The target was the flagellar protein FliT from Spongiibacter, or possibly one domain of it. Its binding site was almost entirely helical, with a small hydrophobic patch and many charged side chains. The binder was a nanobody of 123 residues.

Target sequence: MSIMNFRYQDVMSPRQRELKSLLDLSEQVLSFAELGDWGSAVKLQRHRRASMEEFFAQGCSAGESEQVASVIKYILDIDQQVSDVLYGYRNKLVQESGLASRNIRQLDNYISNSL

Starting nanobody: QVQLQESGGGLVQPGGSLRLSCAASGDNIIIDSAGWYRQAPGHQRELVAVKLPDGDEIYTESVKGRFTISRDNARKMVYLQMNSLKPEDTAVYYCNAEIRGRGASSGGSSEYWGQGTQVTVSS

Predicted structure:
């Protein structure tokens, strides 16, 4: 698959290494979300978002745009999976305690601001 | 040319301590984030600790309260103090950092990895 080929290239340009860093950060965010450590997931997602903004500030060459678009599409799928996991925790908190309402608002704010 | 080199690994008894060091080589570099990952045989590489540019620190749950990440920006060094070591901490530890060139125009950071240092906790 194209993501596997991208991820395991022997040689990467500086631009590809930046893109690989974004991919690795995104997978780590999902890992924290799946472990139920939403605080760490949000901290790392904030950092990844800043890094992504820096990446796109430079633009892409015509030869790079298809690969960049493919990797970004994969990252957005990871972001959707993160969102699904966090909404799952939100729903569980609602079921388990009425005292969870502040936590639910914080999760909603994180999801809204992280995406 | 940026390189990361780990040191300080070794064999230690359970309950012991080690301090890992990572030196980033290169003039005119800025380290954005820096951290440590580990990989045990038969397992995926996992994040142990990372220090983010804003000063926030992230630790995997199994090391919270036992491990402390720190960095010395002037010397381009990253450290992991590992206390109360357990056999489950046995792994190859990798330094990881996002690094950009000072004086580069508004470019993003690139990810770099060290070659790894073995930590073995065994009675």
């Amino acid at each position: 698959m194209s993501i596997m080929n991208f991820r395991y290239q022997d040689v990467m340009s500086p631009r590809q290494r930046e893109l690989k860093s974004l991919l690795d950060l995104s997978e780590q965010v999902l890992s924290f979300a799946e472990l139920g450590d939403w605080g760490s997931a949000v901290k790392l997602q904030r950092h990844r978002r800043a890094s992504m903004e820096e990446f796109f500030a430079q633009g892409c060459s015509a030869g790079e745009s298809e690969q960049v678009a493919s990797v970004i599409k994969y990252i957005l799928d990871i972001d959707q999976q993160v969102s699904d996991v966090l909404y799952g925790y939100r729903n569980k908190l609602v079921q388990e305690s009425g005292l969870a309402s502040r936590n639910i608002r914080q999760l909603d704010n994180y999801i809204s601001n992280s995406l | 040319q940026v390189q990361l080199q780990e040191s300080g690994g070794g064999l230690v008894q359970p309950g012991g301590s080690l301090r890992l060091s990572c030196a980033a080589s290169g003039d005119n570099i800025i380290i954005d984030s820096a951290g440590w990952y580990r990989q045990a045989p038969g397992h995926q590489r996992e994040l142990v600790a990372v220090k983010l540019p804003d000063g926030d620190e992230i630790y995997t749950e199994s090391v919270k309260g036992r491990f402390t990440i720190s960095r010395d920006n002037a010397r381009k060094m990253v450290y992991l103090q590992m206390n109360s070591l357990k056999p489950e901490d046995t792994a190859v530890y990798y330094c990881n950092a996002e690094i950009r060139g000072r004086g580069a125009s508004s470019g993003g950071s690139s990810e770099y990895w060290g070659q790894g240092t073995q930590v073995t906790v065994s009675s």

Every structure and verdict on binding here came from computation, and none was checked by experiment. Residues are numbered sequentially along each chain, not by an antibody convention.

In the starting model, the nanobody's CDR2 lay against target F32, K43, L44 and H47, while CDR3 reached target R17, S21, D24 and E54. Each mutant was made from the parent sequence, meaning the best design up to that point, and compared with it.

## Mutant 1: I58->V, S110->D

With I58->V in CDR2 and S110->D in CDR3, the mutant scored far below the parent sequence. I58 had rested against target F32, K43 and L44, and S110 against target R17. Valine is one carbon smaller than isoleucine and may have filled the hydrophobic patch less well. However, the mutant could not be placed reliably on the target, and the two effects could not be separated.

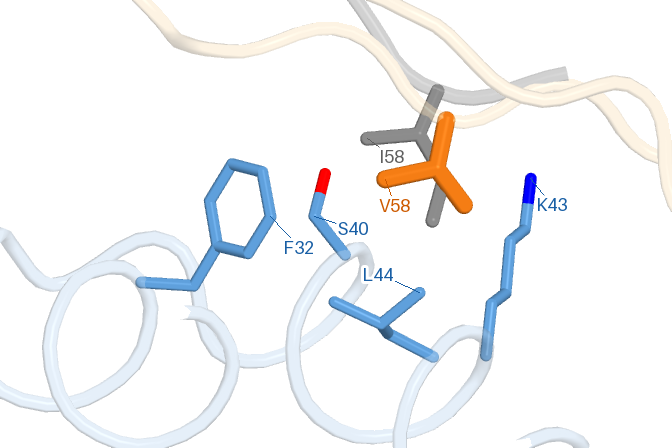
I58->V beside target F32, S40, K43 and L44, with the old side chain gray, the new one orange and target residues blue. Here and below, any dashes link polar atoms that lie close in one sampled model; the description keeps to bonds found in a majority of the models.

## Mutant 2: S33->G, L52->I

Pairing S33->G in CDR1 with L52->I in CDR2 gave a large predicted loss. S33 had only grazed target H47, whereas L52 had sat against both K43 and H47. No dependable complex emerged afterwards. Isoleucine branches closer to the backbone than leucine, and glycine adds flexibility, so either could have disturbed the fit.

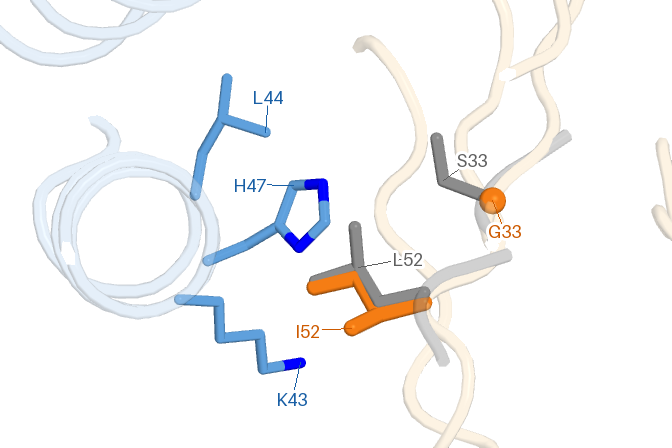
L52->I and S33->G, overlaid on the parent's pose, near target K43, L44 and H47.

## Mutant 3: I58->E

The single CDR2 mutation I58->E made a far poorer predicted binder. Isoleucine had offered a nonpolar surface to target F32, K43 and L44, and with glutamate the binding mode became uncertain. The cost of burying a charge beside F32 and L44 probably outweighed any attraction to K43.

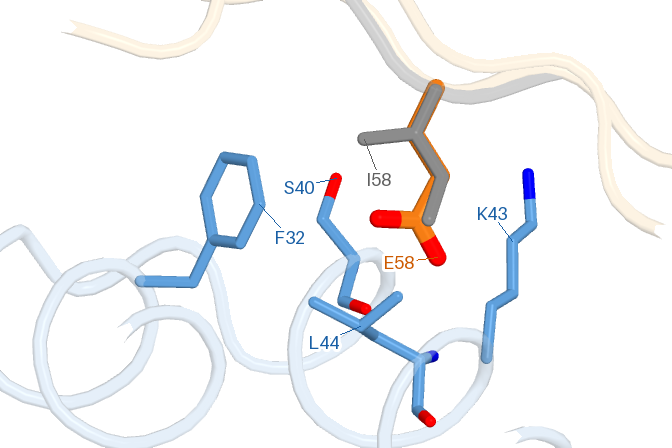
I58->E, overlaid on the parent's pose, among target F32, S40, K43 and L44.

## Mutant 4: I58->Y

For I58->Y, predicted affinity was far lower. The packing against target F32, K43 and L44 gave way to no well-defined arrangement. Since tyrosine is uncharged and has ample nonpolar surface, the result suggested that size and shape also mattered at this patch.

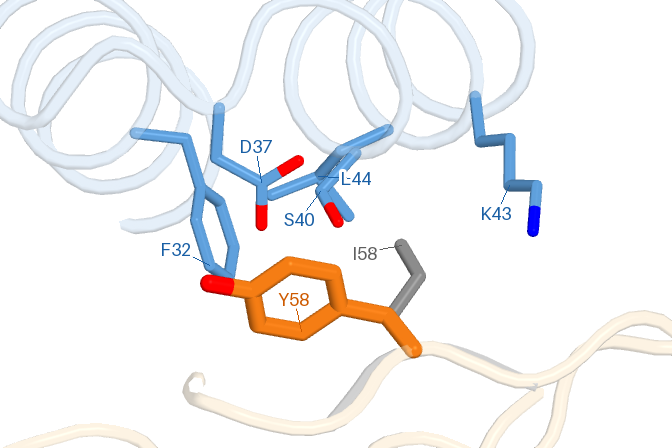
I58->Y, superimposed on the parent's pose, with target F32, D37, K43 and L44.

## Mutant 5: L52->F, Y59->R

The CDR2 mutations L52->F and Y59->R together scored far below the parent sequence, which was still the starting design. L52 had leaned on target K43 and H47, while Y59 had just brushed target F32 and D37. The new model was too uncertain to show whether arginine reached D37. Crowding by phenylalanine was one possible cause, but neither mutation was tested alone.

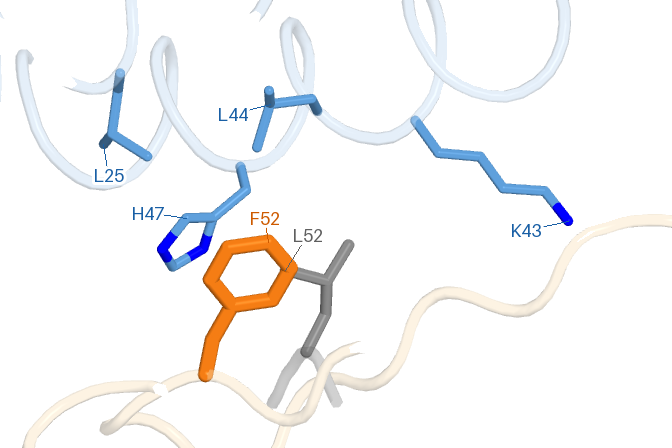
L52->F with target L25, K43, L44 and H47.

## Mutant 6: A104->D

A104->D in CDR3 brought a predicted gain, and this mutant became the parent sequence. Neither alanine nor aspartate made a lasting contact with the target, so the contacts did not explain the improvement.

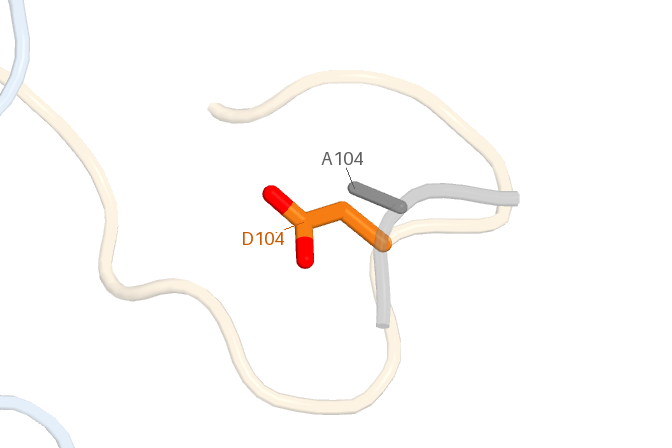
A104->D, with no target residue close enough to be drawn.

## Mutant 7: E98->T, G101->Y, S106->R, Y112->W

Four CDR3 mutations, E98->T, G101->Y, S106->R and Y112->W, produced a far better predicted binder, and all were carried forward. E98 had hydrogen-bonded to target S21 and H47, whereas threonine only skimmed S21. Position 101 had no persistent contact before or after, and 106 stayed at the margin near target Q58. Tryptophan at 112 lay against target R17, as tyrosine had.

Elsewhere, binder E111 gained a backbone-to-backbone hydrogen bond with R17, and framework R45 and L47 gained packing against target F6 and F32, respectively. Binder D32 also no longer sat close to the like charge of target E54. The broader tryptophan ring may have suited arginine's flat guanidinium group, but this mutant could not assign credit to any one mutation.

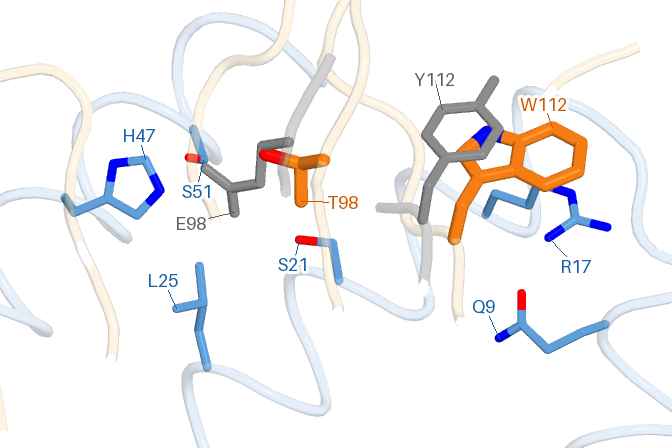
E98->T and Y112->W with target Q9, R17, S21 and H47.

## Mutant 8: S33->V, I58->F, T98->A, S110->Y

Spread over all three CDRs, S33->V, I58->F, T98->A and S110->Y lowered predicted affinity sharply. V33 now pressed on target H47, F58 added target S40 to isoleucine's partners, and Y110 covered target P14 and E18 as well as R17. A98, like threonine, hardly met target S21.

Although further contacts appeared at target Q28 and L44, target K43 lost both its packing with binder L52 and its backbone hydrogen bond with binder E57. The bulkier residue at 58 may have displaced CDR2. Added contacts, in other words, did not guarantee a better design.

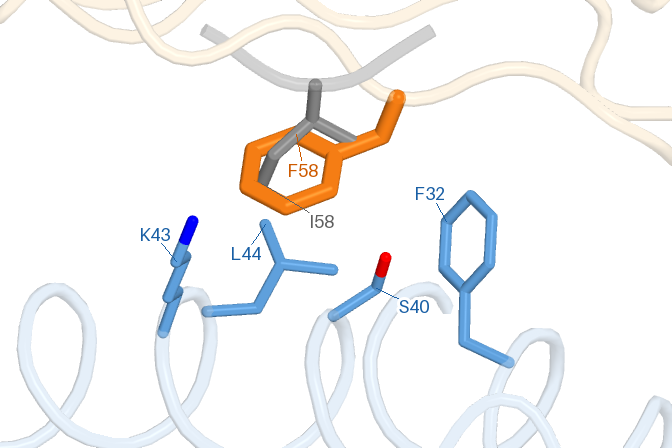
I58->F against target F32, S40, K43 and L44.

## Mutant 9: L52->W, P53->V

With L52->W and P53->V in CDR2, the nanobody was a poorer predicted binder. Tryptophan kept target H47 but exchanged K43 for L44, and valine lost proline's contact with H47. The nanobody shifted, forming new hydrogen bonds to target Y8 and H47 while giving up some packing at F6, F32 and R17. Making room for the large ring plausibly cost contacts far from the mutations.

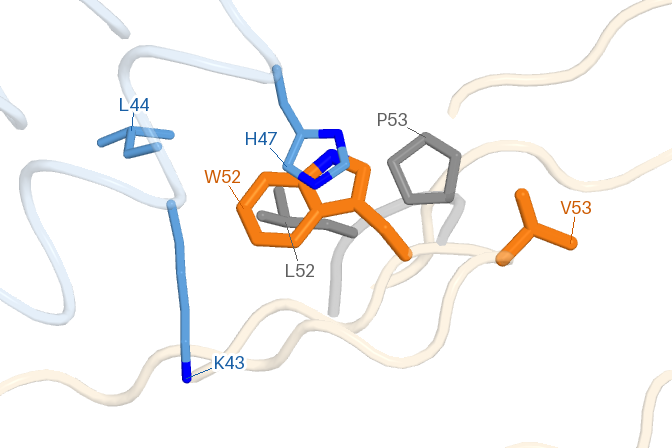
L52->W and P53->V beside target K43, L44 and H47.

## Mutant 10: D32->G, D54->S, Y59->F, S109->P

The combination of D32->G in CDR1, D54->S and Y59->F in CDR2, and S109->P in CDR3 scored far below the parent sequence. D32 had lightly touched target H47, Y59 target F32, and S109 the area around target E18, while D54 had no regular partner. The mutant found no reliable placement. Such marginal contacts explained little, although glycine and proline could have altered the loop shapes.

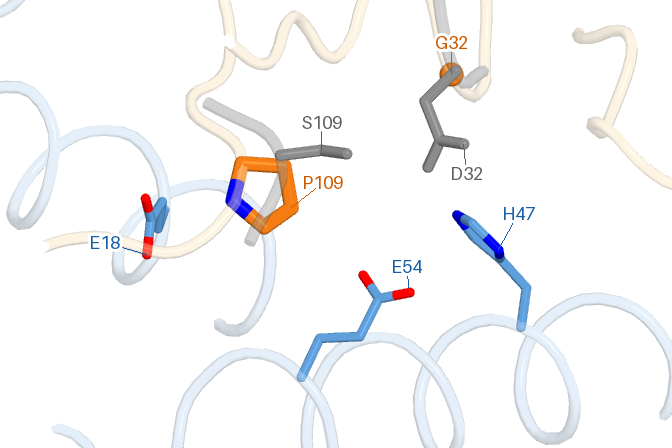
S109->P and D32->G, laid over the parent's pose, near target E18, H47 and E54.

## Mutant 11: D54->Y, G108->N

D54->Y in CDR2 and G108->N in CDR3 led to a large predicted loss. D54 had made no stable contact, and G108 had only approached target E18, E54 and Q58. With no trustworthy model of the new complex, the cause remained unclear. One possibility was that CDR3 needed glycine's small size or backbone freedom.

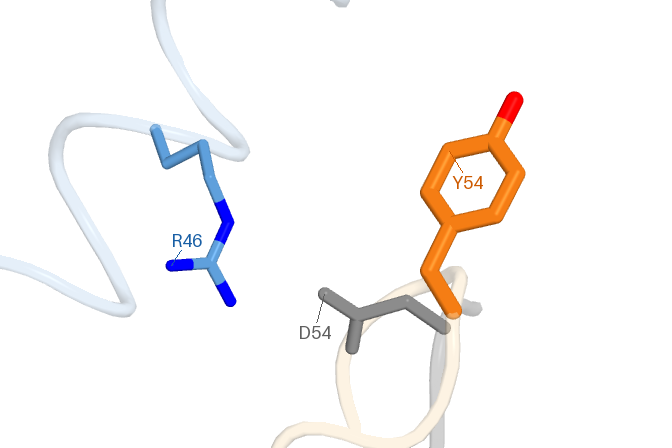
D54->Y, overlaid on the parent's pose, near target R46.

## Mutant 12: P53->A, I58->T, Y59->I, G107->R

After P53->A, I58->T and Y59->I in CDR2, plus G107->R in CDR3, predicted affinity was much lower. P53 had rested on target H47 and I58 on the hydrophobic patch, while the other two were peripheral. The mutant's position on the target was unresolved. A smaller, polar residue at 58 was a reasonable suspect given the earlier results there, but it was not isolated.

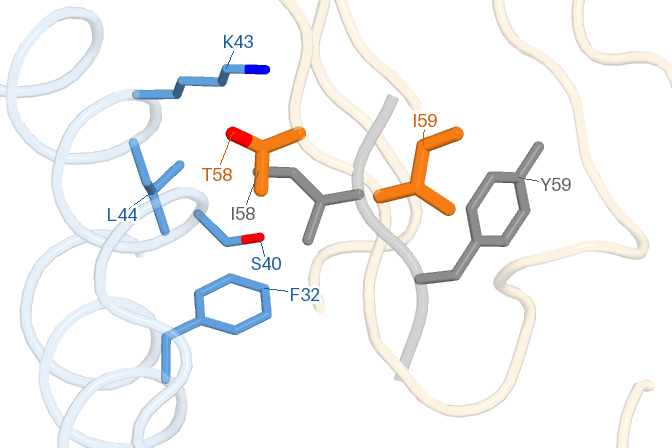
I58->T and Y59->I with target F32, S40, K43 and L44.

## Mutant 13: E57->M, T98->I, S110->M, E111->P

E57->M in CDR2, together with T98->I, S110->M and E111->P in CDR3, gave a far poorer predicted binder. E57 had made a backbone hydrogen bond to target K43, T98 had grazed target S21, and S110 had lain against target R17. E111 had hydrogen-bonded to R17, formed a salt bridge with target K20 and packed against S21 and D24.

No convincing complex remained. Proline lacks both a charge and a backbone NH, so it may have broken several of these links, though the other mutations could have contributed.

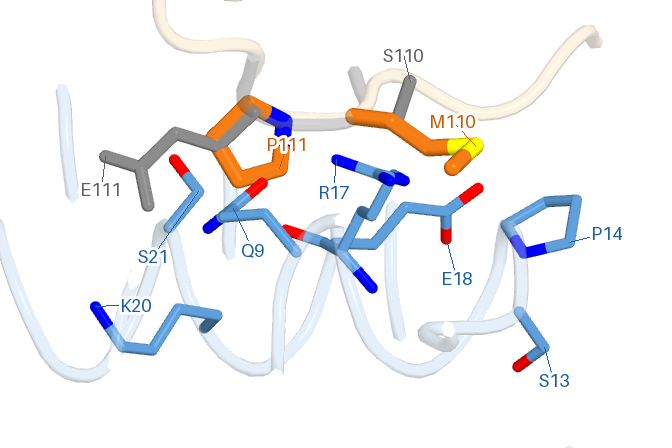
E111->P and S110->M, superimposed on the parent's pose, near target P14, R17, K20 and S21.

## Mutant 14: D56->G, I58->V, G108->S, E111->D

The mutant carrying D56->G and I58->V in CDR2 and G108->S and E111->D in CDR3 scored far below the parent sequence. G108 had been at the rim, but the other mutations shortened side chains that reached the target: D56 at K43, I58 at the hydrophobic patch and E111 at K20. Lost reach was a plausible explanation, although the model was too uncertain to confirm it.

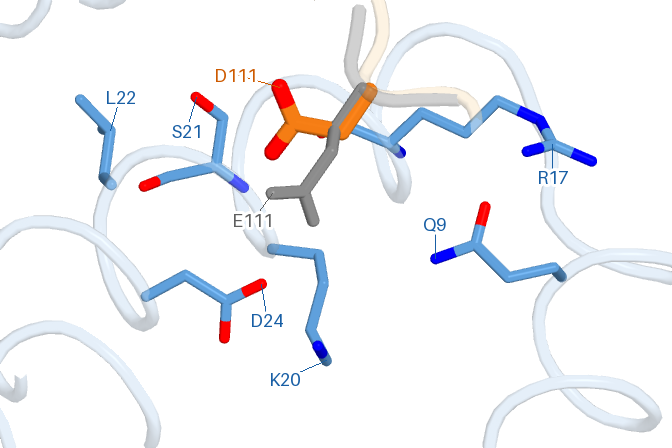
E111->D, laid over the parent's pose, with target R17, K20, S21 and D24.

## Mutant 15: S109->A, S110->D

With S109->A and S110->D in CDR3, predicted affinity was higher, and both entered the parent sequence. Position 109 remained marginal, near target E18 and E54. Aspartate at 110 kept serine's packing against target R17 and added a salt bridge, the likeliest source of the gain. Binder Q1 also gained a hydrogen bond to target D10. Against this, binder E111 lost one hydrogen bond to R17, and binder R45 and E61 came near the like charges of target K20 and D37.

S110->D had also appeared in mutant 1. Its presence here pointed to I58->V as the cause of that loss, although the backgrounds differed.

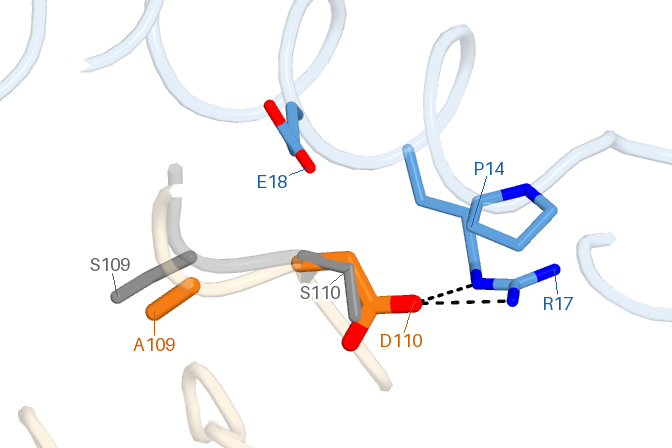
S110->D and S109->A beside target P14, R17 and E18.

## Mutant 16: W112->Y

The CDR3 reversion W112->Y caused a large predicted loss and was not kept. Tryptophan had spanned target Q9 and R17, and with tyrosine no clear binding mode was found. This single mutation showed that the parent sequence depended on W112, probably for its larger ring. Tyrosine had been compatible with the starting interface, so that dependence may have arisen alongside the other mutations.

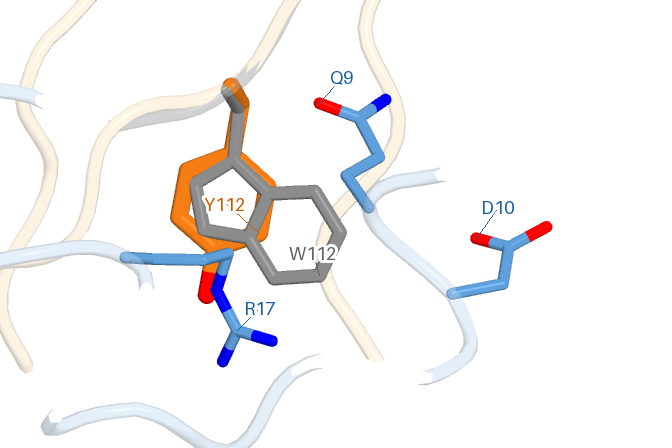
W112->Y, overlaid on the parent's pose, near target Q9, D10 and R17.

## The design and its lessons

The best design overall was mutant 15, a far better predicted binder than the start, with a confidently modelled interface. It carried E98->T, G101->Y, A104->D, S106->R, S109->A, S110->D and Y112->W, all in CDR3.

Final nanobody: QVQLQESGGGLVQPGGSLRLSCAASGDNIIIDSAGWYRQAPGHQRELVAVKLPDGDEIYTESVKGRFTISRDNARKMVYLQMNSLKPEDTAVYYCNATIRYRGDSRGGADEWWGQGTQVTVSS

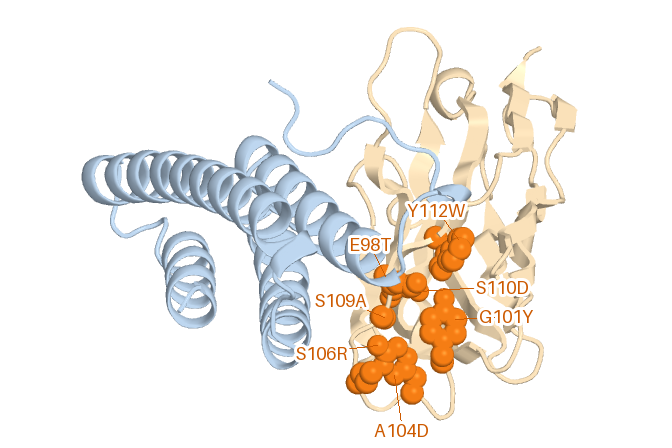
The final complex, with the target pale blue, the binder pale orange and side chains that differ from the start as orange spheres.

The predictions favored a binder that held two parts of this target. Around target F32, K43, L44 and H47, they favored the medium-sized aliphatic side chains of binder I58 and L52, supported by L47, P53, D56 and the backbone hydrogen bond at E57. Around target R17 and K20, they favored acidic residues at binder 110 and 111, followed by tryptophan at 112. Salt bridges from binder K64 to target D37 and from binder R100 to target E54 were present at both start and finish, but were never tested by mutation.

The predictions argued most clearly against a charged or aromatic residue at 58 and against returning 112 to tyrosine, since single mutants supported those conclusions. Shrinking 58 or replacing L52, P53 or E111 was also disfavored, though only in combination with other mutations. Overall, they favored preserving the close fit of CDR2 while giving target R17 both an acidic partner and a broad aromatic ring.